# Antibody Fv variants against a Marinomonas DUF2867 protein

The target was a DUF2867 domain-containing protein from Marinomonas.

Target sequence: MLDVPNAAAINRLMANAYFTDCFTHRTLNKGQSAMQVWLDMANNTPKWVDCIMWIRNRVVALFGLKKLSLIGDVIPAKQACDYLVGDQVGIFKVLFSRDQEVILEGRDKHLDVKLSLFLEPEGHVLKLYVTTVVHVKNRFGKVYMFFVVPIHKKVVPASLARLELVK

Starting Fv, numbered sequentially along each chain: VH: QVQLVQSGAEVKKPGASVKVSCKGSGYTDEYLVIHWVRQAPGQRLEWIGEILLYWRGTKYNQKFKGRVTLTVDISASTAYMELSSLRSEDTAVYYCARSPFSSHIGFIIWGQGTLVTVSS VL: DVVMTQSPLSLPVTPGEPASISCRSSQSLADAYGPYLLNWYLQKPGQSPQLLIYGLSKRASGVPDRFSGSGSGTDFTLKISRVEAEDVGVYYCMQDYYYPFTFGQGTKVEIK

This is the structural model for those sequences.
């Protein structure tokens, strides 16, 4: 059972999803927007996650699939409030953005991934909900998800824990 | 940019079903939502449900769950609302309305309405 | 379900004068970071509803600036700074924060 708040816009995108999950995390409430929290996570990605992504790209190349081009790992220097729907954030595109929730979409010919970061303030504590919704387009998408799900279940909590290092 | 054109008025007997159509454009848009709303005589507007057209994701008002089905035929650019087991209190004007998913800007385009009369 | 309560239910107005319509929700429509997800619609006689205000205070495309929305917590207001003859009809508030989405009873605005 997913514990996603009823107010979260990601709820509208869950029909016929192949995979969904939701992780929660608590951090200090500094008045930050959902986009700012996402940028903080992205800028503090654990090095072992980067290693896994490098290995994934090598494996994809061995099966004759196009690997993602290296763009350099610098997220463009925009303030959180300057991101608009349709903007690129790394390999994702902003699908939905307000202060309480951001939804990012990464898609290719095999699957469509939507990542939601929803904020629920609890006084001095900010409760985060990171929701992943995946729709697959073909059998290769299903096979890919079989191998990726265990990794995803480790990556998301690790990335959330890195928020405690942000000053 | 889009008008929503609904099917014509219908008269039905209790226990029957009615299927109202809502023809528009841009139904291949992956993040387009069609809502259904009704207005019984002298009563407030009442939200029935929504369908995210491309993804076929539906949400229903619990009041109507089990009696209402929302569908879409994208190749015909037409959304449908089917209401079964009709009662006299289902007599109302039924509207379709559209909203974009990516912004919460309410129901920006409405169909002209379809009167459904349920009488014995 | 969130109950939306409008007052007044009938509002006779004189052209050129201000008007104000109140809407109250049975529970808060936003938490500390969220916009209040409250919309206002106008249904002119014989027409479908049309959107006036969304997201509490933002005017829909083509809506004159004499219309403004405001509020906080559970109390919301639509103001018309100078009522015109074309403004007659029934005004509805609607919340789209909690499922199911719900409307107020309507406020019938008519010229004296």
């Amino acid at each position: 059972m997913l514990d996603v708040p009823n107010a979260a816009a990601i709820n509208r995108l869950m029909a016929n999803a192949y995979f969904t999950d939701c992780f929660t995390h608590r951090t200090l409430n500094k008045g930050q927007s959902a986009m700012q929290v996402w940028l903080d996570m992205a800028n503090n990605t654990p090095k072992w996650v980067d290693c896994i992504m490098w290995i994934r790209n090598r494996v994809v190349a061995l099966f004759g699939l196009k690997k993602l081009s290296l763009i350099g790992d610098v997220i463009p220097a925009k303030q959180a409030c300057d991101y608009l729907v349709g903007d690129q954030v790394g390999i994702f595109k902003v699908l939905f953005s307000r202060d309480q929730e951001v939804i990012l979409e990464g898609r290719d010919k095999h699957l469509d991934v939507k990542l939601s970061l929803f904020l629920e303030p609890e006084g001095h504590v900010l409760k985060l909900y990171v929701t992943t919704v995946v729709h697959v387009k073909n059998r290769f998408g299903k096979v890919y998800m079989f191998f990726v799900v265990p990794i995803h279940k480790k990556v998301v909590p690790a990335s959330l824990a890195r928020l405690e290092l942000v000053k | 940019q889009v008008q929503l054109v609904q099917s014509g008025a219908e008269v039905k007997k209790p226990g029957a079903s009615v299927k109202v159509s809502c023809k528009g454009s841009g139904y291949t848009d992956e993040y387009l939502v069609i809502h259904w709303v009704r207005q019984a005589p002298g009563q407030r507007l009442e939200w029935i449900g929504e369908i995210l057209l491309y993804w076929r994701g539906t949400k229903y008002n619990q009041k109507f769950k089990g009696r209402v089905t929302l569908t879409v035929d994208i190749s015909a650019s037409t959304a449908y609302m089917e209401l079964s087991s009709l009662r006299s209190e289902d007599t109302a004007v039924y509207y379709c309305a559209r909203s974009p998913f990516s912004s919460h800007i309410g129901f920006i385009i409405w169909g002209q309405g379809t009167l459904v009369t349920v009488s014995s | 379900d969130v109950v939306m309560t409008q007052s007044p239910l009938s509002l006779p107005v004189t052209p050129g004068e201000p008007a104000s319509i109140s809407c109250r929700s049975s529970q808060s429509l936003a938490d500390a970071y969220g916009p209040y997800l409250l919309n206002w619609y106008l249904q002119k006689p014989g027409q479908s509803p049309q959107l006036l205000i969304y997201g509490l205070s933002k005017r829909a495309s083509g809506v004159p600036d004499r219309f403004s929305g405001s509020g906080s917590g559970t109390d919301f207001t639509l103001k018309i700074s100078r009522v015109e003859a074309e403004d007659v009809g029934v005004y509805y508030c609607m919340q789209d924060y909690y499922y199911p989405f719900t409307f107020g009873q309507g406020t019938k605005v008519e010229i004296k």

All structures and outcomes described here were computed, and none was confirmed by experiment.

1. The first design carried heavy F101E and scored far below the starting Fv, which remained the incumbent. In CDR-H3, heavy F101 had rested against target A9, R12, L13, L95 and I103, a largely nonpolar patch formed by helix and strand residues. The variant could not be placed reliably on the target, so its contacts were unknown. Exchanging an aromatic ring for a carboxylate probably removed hydrophobic packing and introduced a charge that was costly to bury.

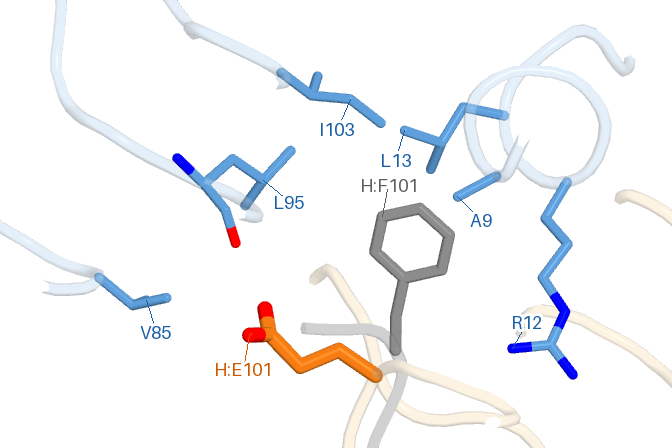
Heavy F101E overlaid on the starting pose, with the old side chain in gray, the new one in orange, and target A9, R12, L13, V85, L95 and I103 in blue. Throughout, dashed lines are the polar contacts of just the one model drawn; some don't hold up in repeat predictions, and the text doesn't count them.

2. Light P35E, in CDR-L1, was predicted to boost binding, and this design became the incumbent. Both proline and glutamate only grazed target R98, so the direct contact did not explain the gain. New interactions appeared elsewhere: light D31 formed a salt bridge with target R98, light Y33 hydrogen-bonded to the backbone of target Q32, and heavy S102 met target V85. Removing the proline may have let the loop settle differently.

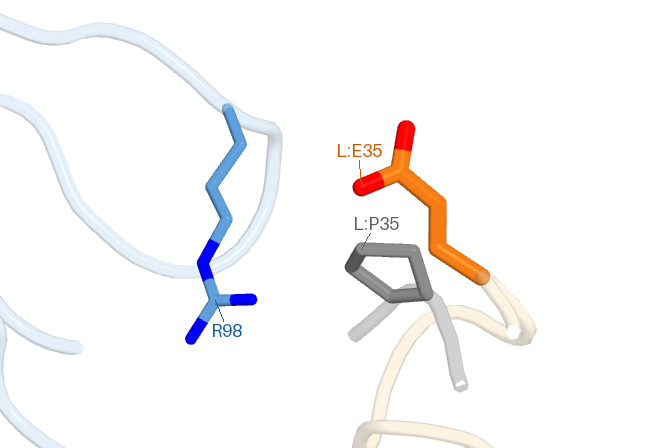
Light P35E beside target R98.

3. With heavy W55N, computed binding went up, and the replacement was carried forward. The CDR-H2 tryptophan had lain against target L13, D112, K114 and H135. Asparagine instead hydrogen-bonded to the backbone of target R12, L13 and A15 and packed against A15, while its own backbone bonded to target N16. Nearby, heavy Y54 gained hydrogen bonds to target D112 and K114, heavy L52 shifted from target L13 to R12, and heavy E30 no longer sat close to the like charge of target E105. The small amide apparently suited the exposed backbone at the end of the helix and may have made room for its neighbor.

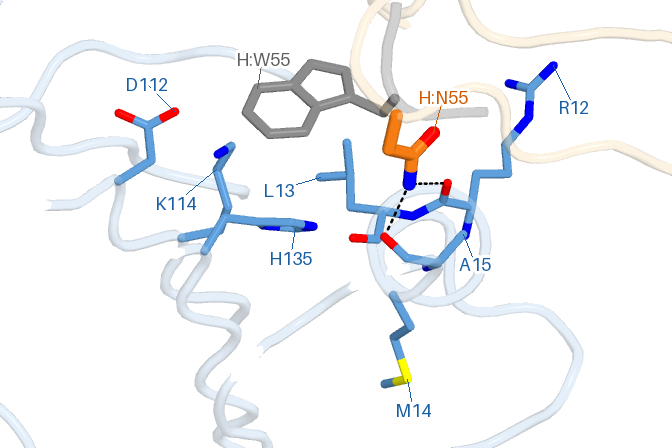
Heavy W55N with target R12, L13, M14, A15, D112, K114 and H135.

4. Heavy Y54H was predicted to diminish binding relative to the new incumbent. Tyrosine had hydrogen-bonded to target D112 and K114 and leaned on K114 and H135. Histidine kept only the interactions with K114, and heavy L52 lost its contact with target R12. The shorter ring seemed unable to span this group of strand residues.

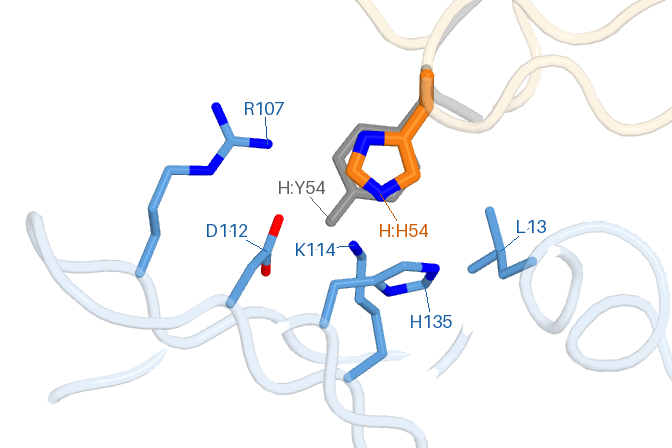
Heavy Y54H with target L13, R107, D112, K114 and H135.

5. A design combining heavy Y31I and heavy G57P scored far below the incumbent. In CDR-H1, heavy Y31 had packed against target L13, L95, E105 and K114 and hydrogen-bonded to the latter two, whereas heavy G57 had only brushed target A15. No dependable pose emerged for the variant. Isoleucine could not supply the tyrosine's side-chain hydrogen bonds, and proline might have distorted CDR-H2, but the two effects could not be separated.

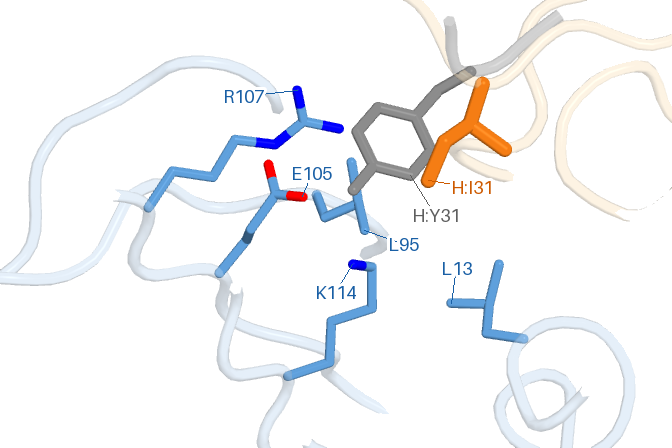
Heavy Y31I with target L13, L95, E105, R107 and K114.

6. Heavy H104P left computed binding essentially unchanged, and the incumbent was retained. The CDR-H3 histidine had lain against target R98 and hydrogen-bonded to it, while proline scarcely reached that residue. This suggested that the histidine's contacts contributed little, or that proline offset their loss in a way the contacts did not show.

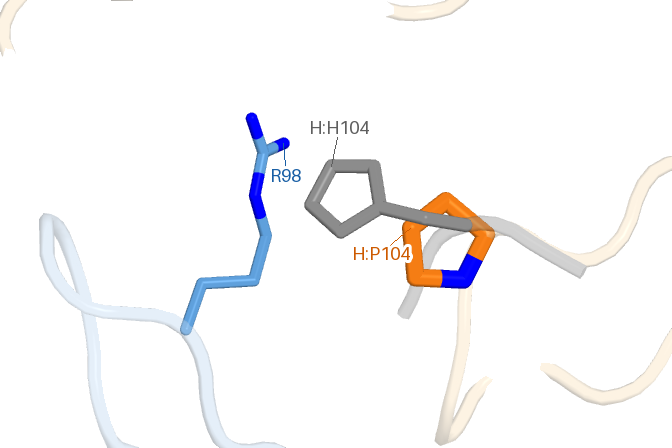
Heavy H104P beside target R98.

7. The design with heavy S102A scored about level with the incumbent and was not adopted. Serine and alanine both sat against target V85. The hydroxyl therefore appeared dispensable, with either small side chain providing the packing at this CDR-H3 position.

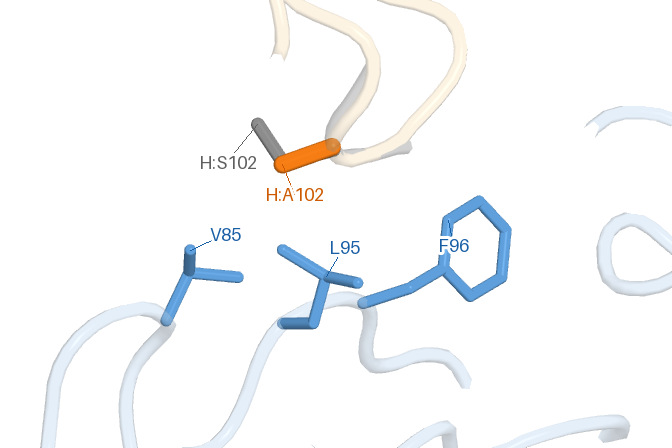
Heavy S102A with target V85, L95 and F96.

8. Light D31N was predicted neither to stabilize nor to destabilize the complex appreciably, so aspartate stayed. The salt bridge to target R98 disappeared, but asparagine remained against target Q100 and added a hydrogen bond to it. Light E35 also gained packing with target R98 and D99 and a hydrogen bond to the backbone of target Q100. These interactions may have compensated for the lost charge pair.

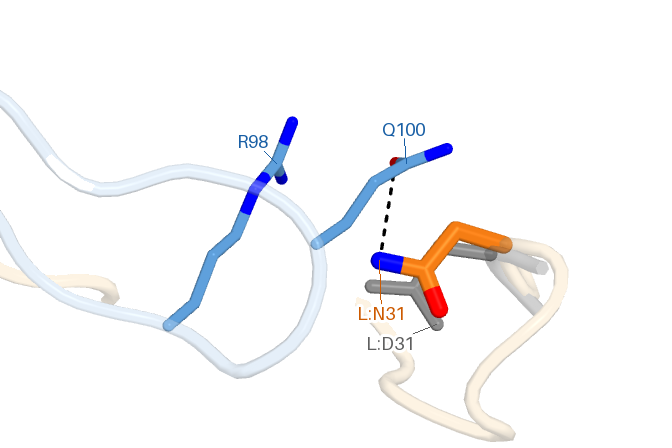
Light D31N with target R98 and Q100.

9. At the same position, light D31E made computed binding go down. Although glutamate preserved the charge, it lost the salt bridge to target R98 and kept only marginal contact with target Q100. Together with the tolerated asparagine, this implied that side-chain length mattered more here than charge, the extra methylene probably displacing the polar group from its partners.

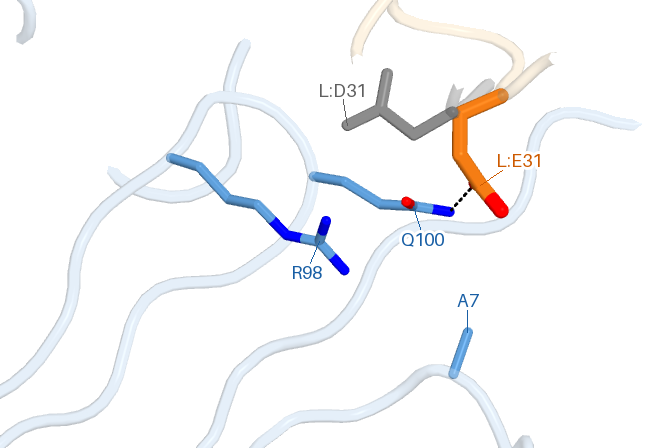
Light D31E with target A7, R98 and Q100.

10. Heavy E50D and light Y33F together scored on a par with the incumbent, and neither was kept. The shorter acid maintained the salt bridge to target R12. Phenylalanine gave up the hydrogen bond to the backbone of target Q32 but preserved the packing with target D99, Q100, L119 and P121. In CDR-H2, the backbone of heavy G57 gained a hydrogen bond to target R12, and heavy K59 packed against the same arginine, while heavy N55 lost its bonds to target L13, A15 and N16. The acid and the ring seemed to be the features that counted, although opposing effects could have cancelled.

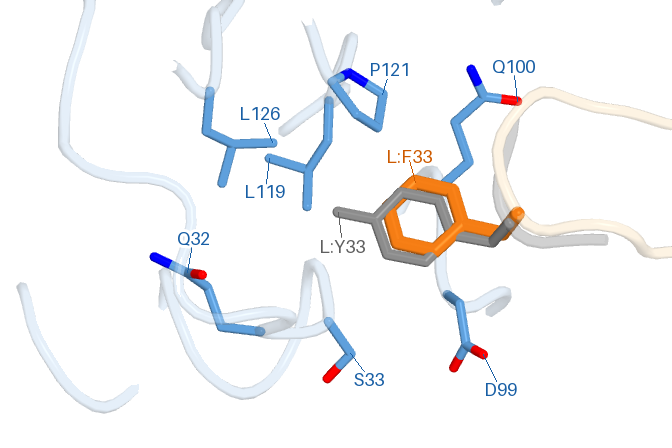
Light Y33F with target Q32, S33, D99, Q100, L119, P121 and L126.

11. Heavy Y31P was predicted to destabilize the complex severely. Proline retained contact with target L95 alone, losing the tyrosine's packing with target L13, E105 and K114 and its hydrogen bonds. The salt bridge between heavy E30 and target R107 also vanished, as did the bond from heavy N55 to the backbone of target R12. This single replacement pointed to heavy Y31 as an anchor, though proline's backbone constraint may have added to the cost of removing the ring.

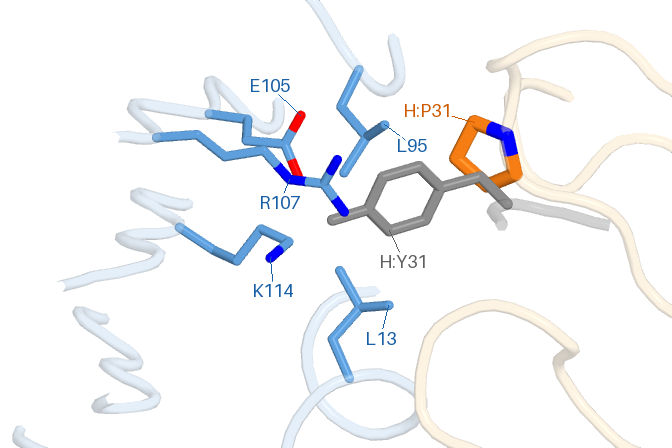
Heavy Y31P with target L13, L95, E105, R107 and K114.

12. The heavy Y54D design scored below the incumbent. Aspartate formed salt bridges with target R107 and K114, but it also lay near the acidic target residues E105 and D112. The tyrosine's packing and its bond to D112 were gone, and target R12 lost both its contact with heavy L52 and its backbone bond to heavy N55. On this surface of mixed charge, repulsion probably offset the new attraction, and aspartate, like histidine, lacked the reach of tyrosine.

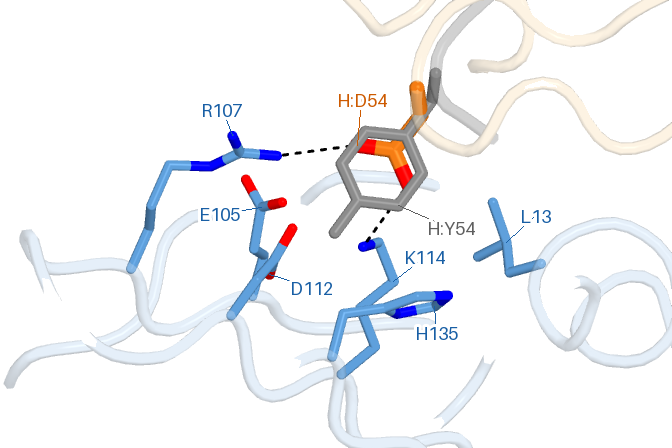
Heavy Y54D with target L13, E105, R107, D112, K114 and H135.

13. When heavy N55D was paired with light Y33A, computed binding went down sharply. The variant's position on the target was too uncertain for contacts to be assigned. In the incumbent, heavy N55 had bonded to the backbone of target R12, L13 and A15, and aspartate lacked the amide's ability to donate hydrogen bonds. Alanine removed the ring that had rested on target D99, Q100, L119 and P121. Either replacement, or both, could have caused the decline.

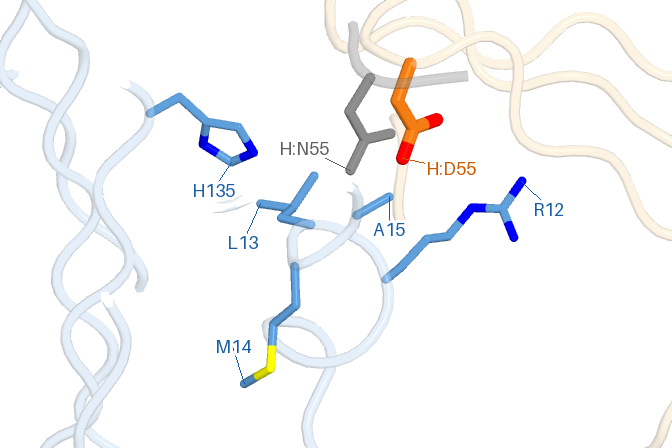
Heavy N55D with target R12, L13, M14, A15 and H135.

14. Light Y33N alone was predicted to diminish binding greatly. Asparagine touched only target Q100, forfeiting the packing with target D99, L119 and P121 and the bond to the backbone of target Q32. Because the design containing phenylalanine had lost that same bond without an overall penalty, the broad aromatic surface was the likelier source of this position's value.

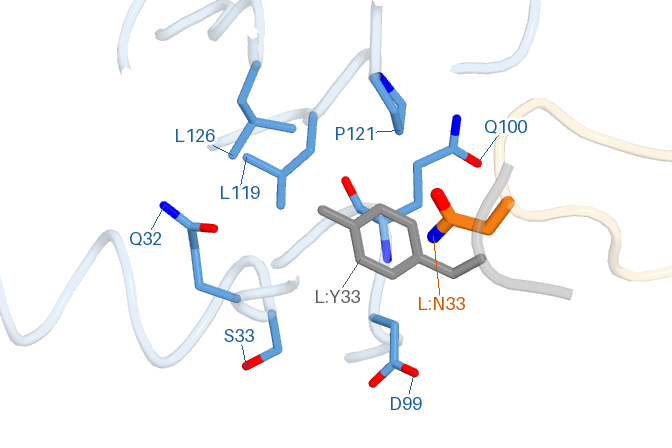
Light Y33N with target Q32, S33, D99, Q100, L119, P121 and L126.

15. Heavy V33L and light L37Y were jointly predicted to stabilize the complex, and both entered the incumbent. Heavy V33 had only skimmed target R12, whereas the longer leucine packed against it. Similarly, light L37 had hardly reached target R98, whereas tyrosine hydrogen-bonded to it, although the salt bridge from light D31 to that arginine was lost. Each larger side chain plausibly closed a gap beside an arginine, but neither was tested alone, so the gain belonged to the pair.

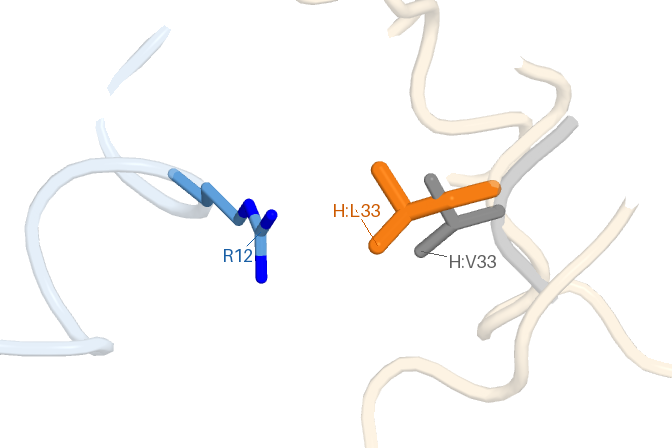
Heavy V33L beside target R12.

The best design overall was design 15, which carried heavy V33L and W55N together with light P35E and L37Y. It scored far above the starting Fv, and its interface was predicted with confidence.

Final Fv: VH: QVQLVQSGAEVKKPGASVKVSCKGSGYTDEYLLIHWVRQAPGQRLEWIGEILLYNRGTKYNQKFKGRVTLTVDISASTAYMELSSLRSEDTAVYYCARSPFSSHIGFIIWGQGTLVTVSS VL: DVVMTQSPLSLPVTPGEPASISCRSSQSLADAYGEYYLNWYLQKPGQSPQLLIYGLSKRASGVPDRFSGSGSGTDFTLKISRVEAEDVGVYYCMQDYYYPFTFGQGTKVEIK

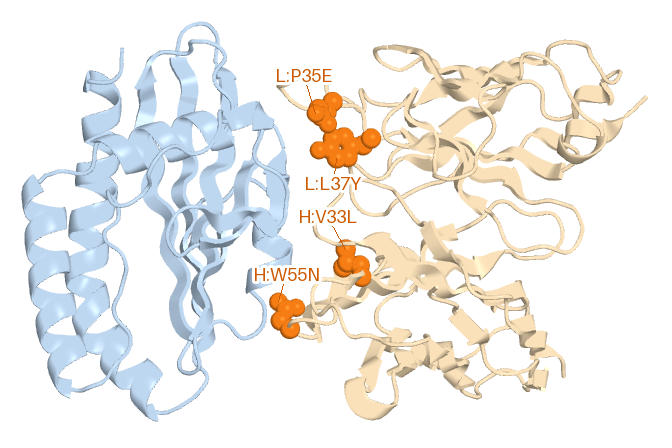
The whole final complex, with the target in pale blue, the Fv in pale orange, and side chains that differ from the start as orange spheres.

Taken together, the predictions favored an interface carried by aromatic side chains. Heavy F101 covered the nonpolar patch around target L13, L95 and I103, and heavy Y31 combined packing with hydrogen bonds to target E105 and K114. Light Y33 lay against target L119 and P121, where phenylalanine also appeared acceptable. At heavy position 54, tyrosine was preferred to histidine or aspartate for reaching target D112, K114 and H135.

Around these rings, the predictions favored asparagine over tryptophan at heavy position 55, facing the target backbone, and glutamate over proline at light position 35. Target R12 was met by an acid at heavy position 50, and the combination of heavy L33 and light Y37 added packing against that arginine and a hydrogen bond to target R98. Light position 31 suited a short polar residue, charged or neutral, while heavy positions 102 and 104 tolerated alanine and proline, respectively. The predictions argued against placing an acid in the nonpolar patch or beside target E105 and D112, lengthening light D31, or exchanging the anchoring rings for smaller side chains.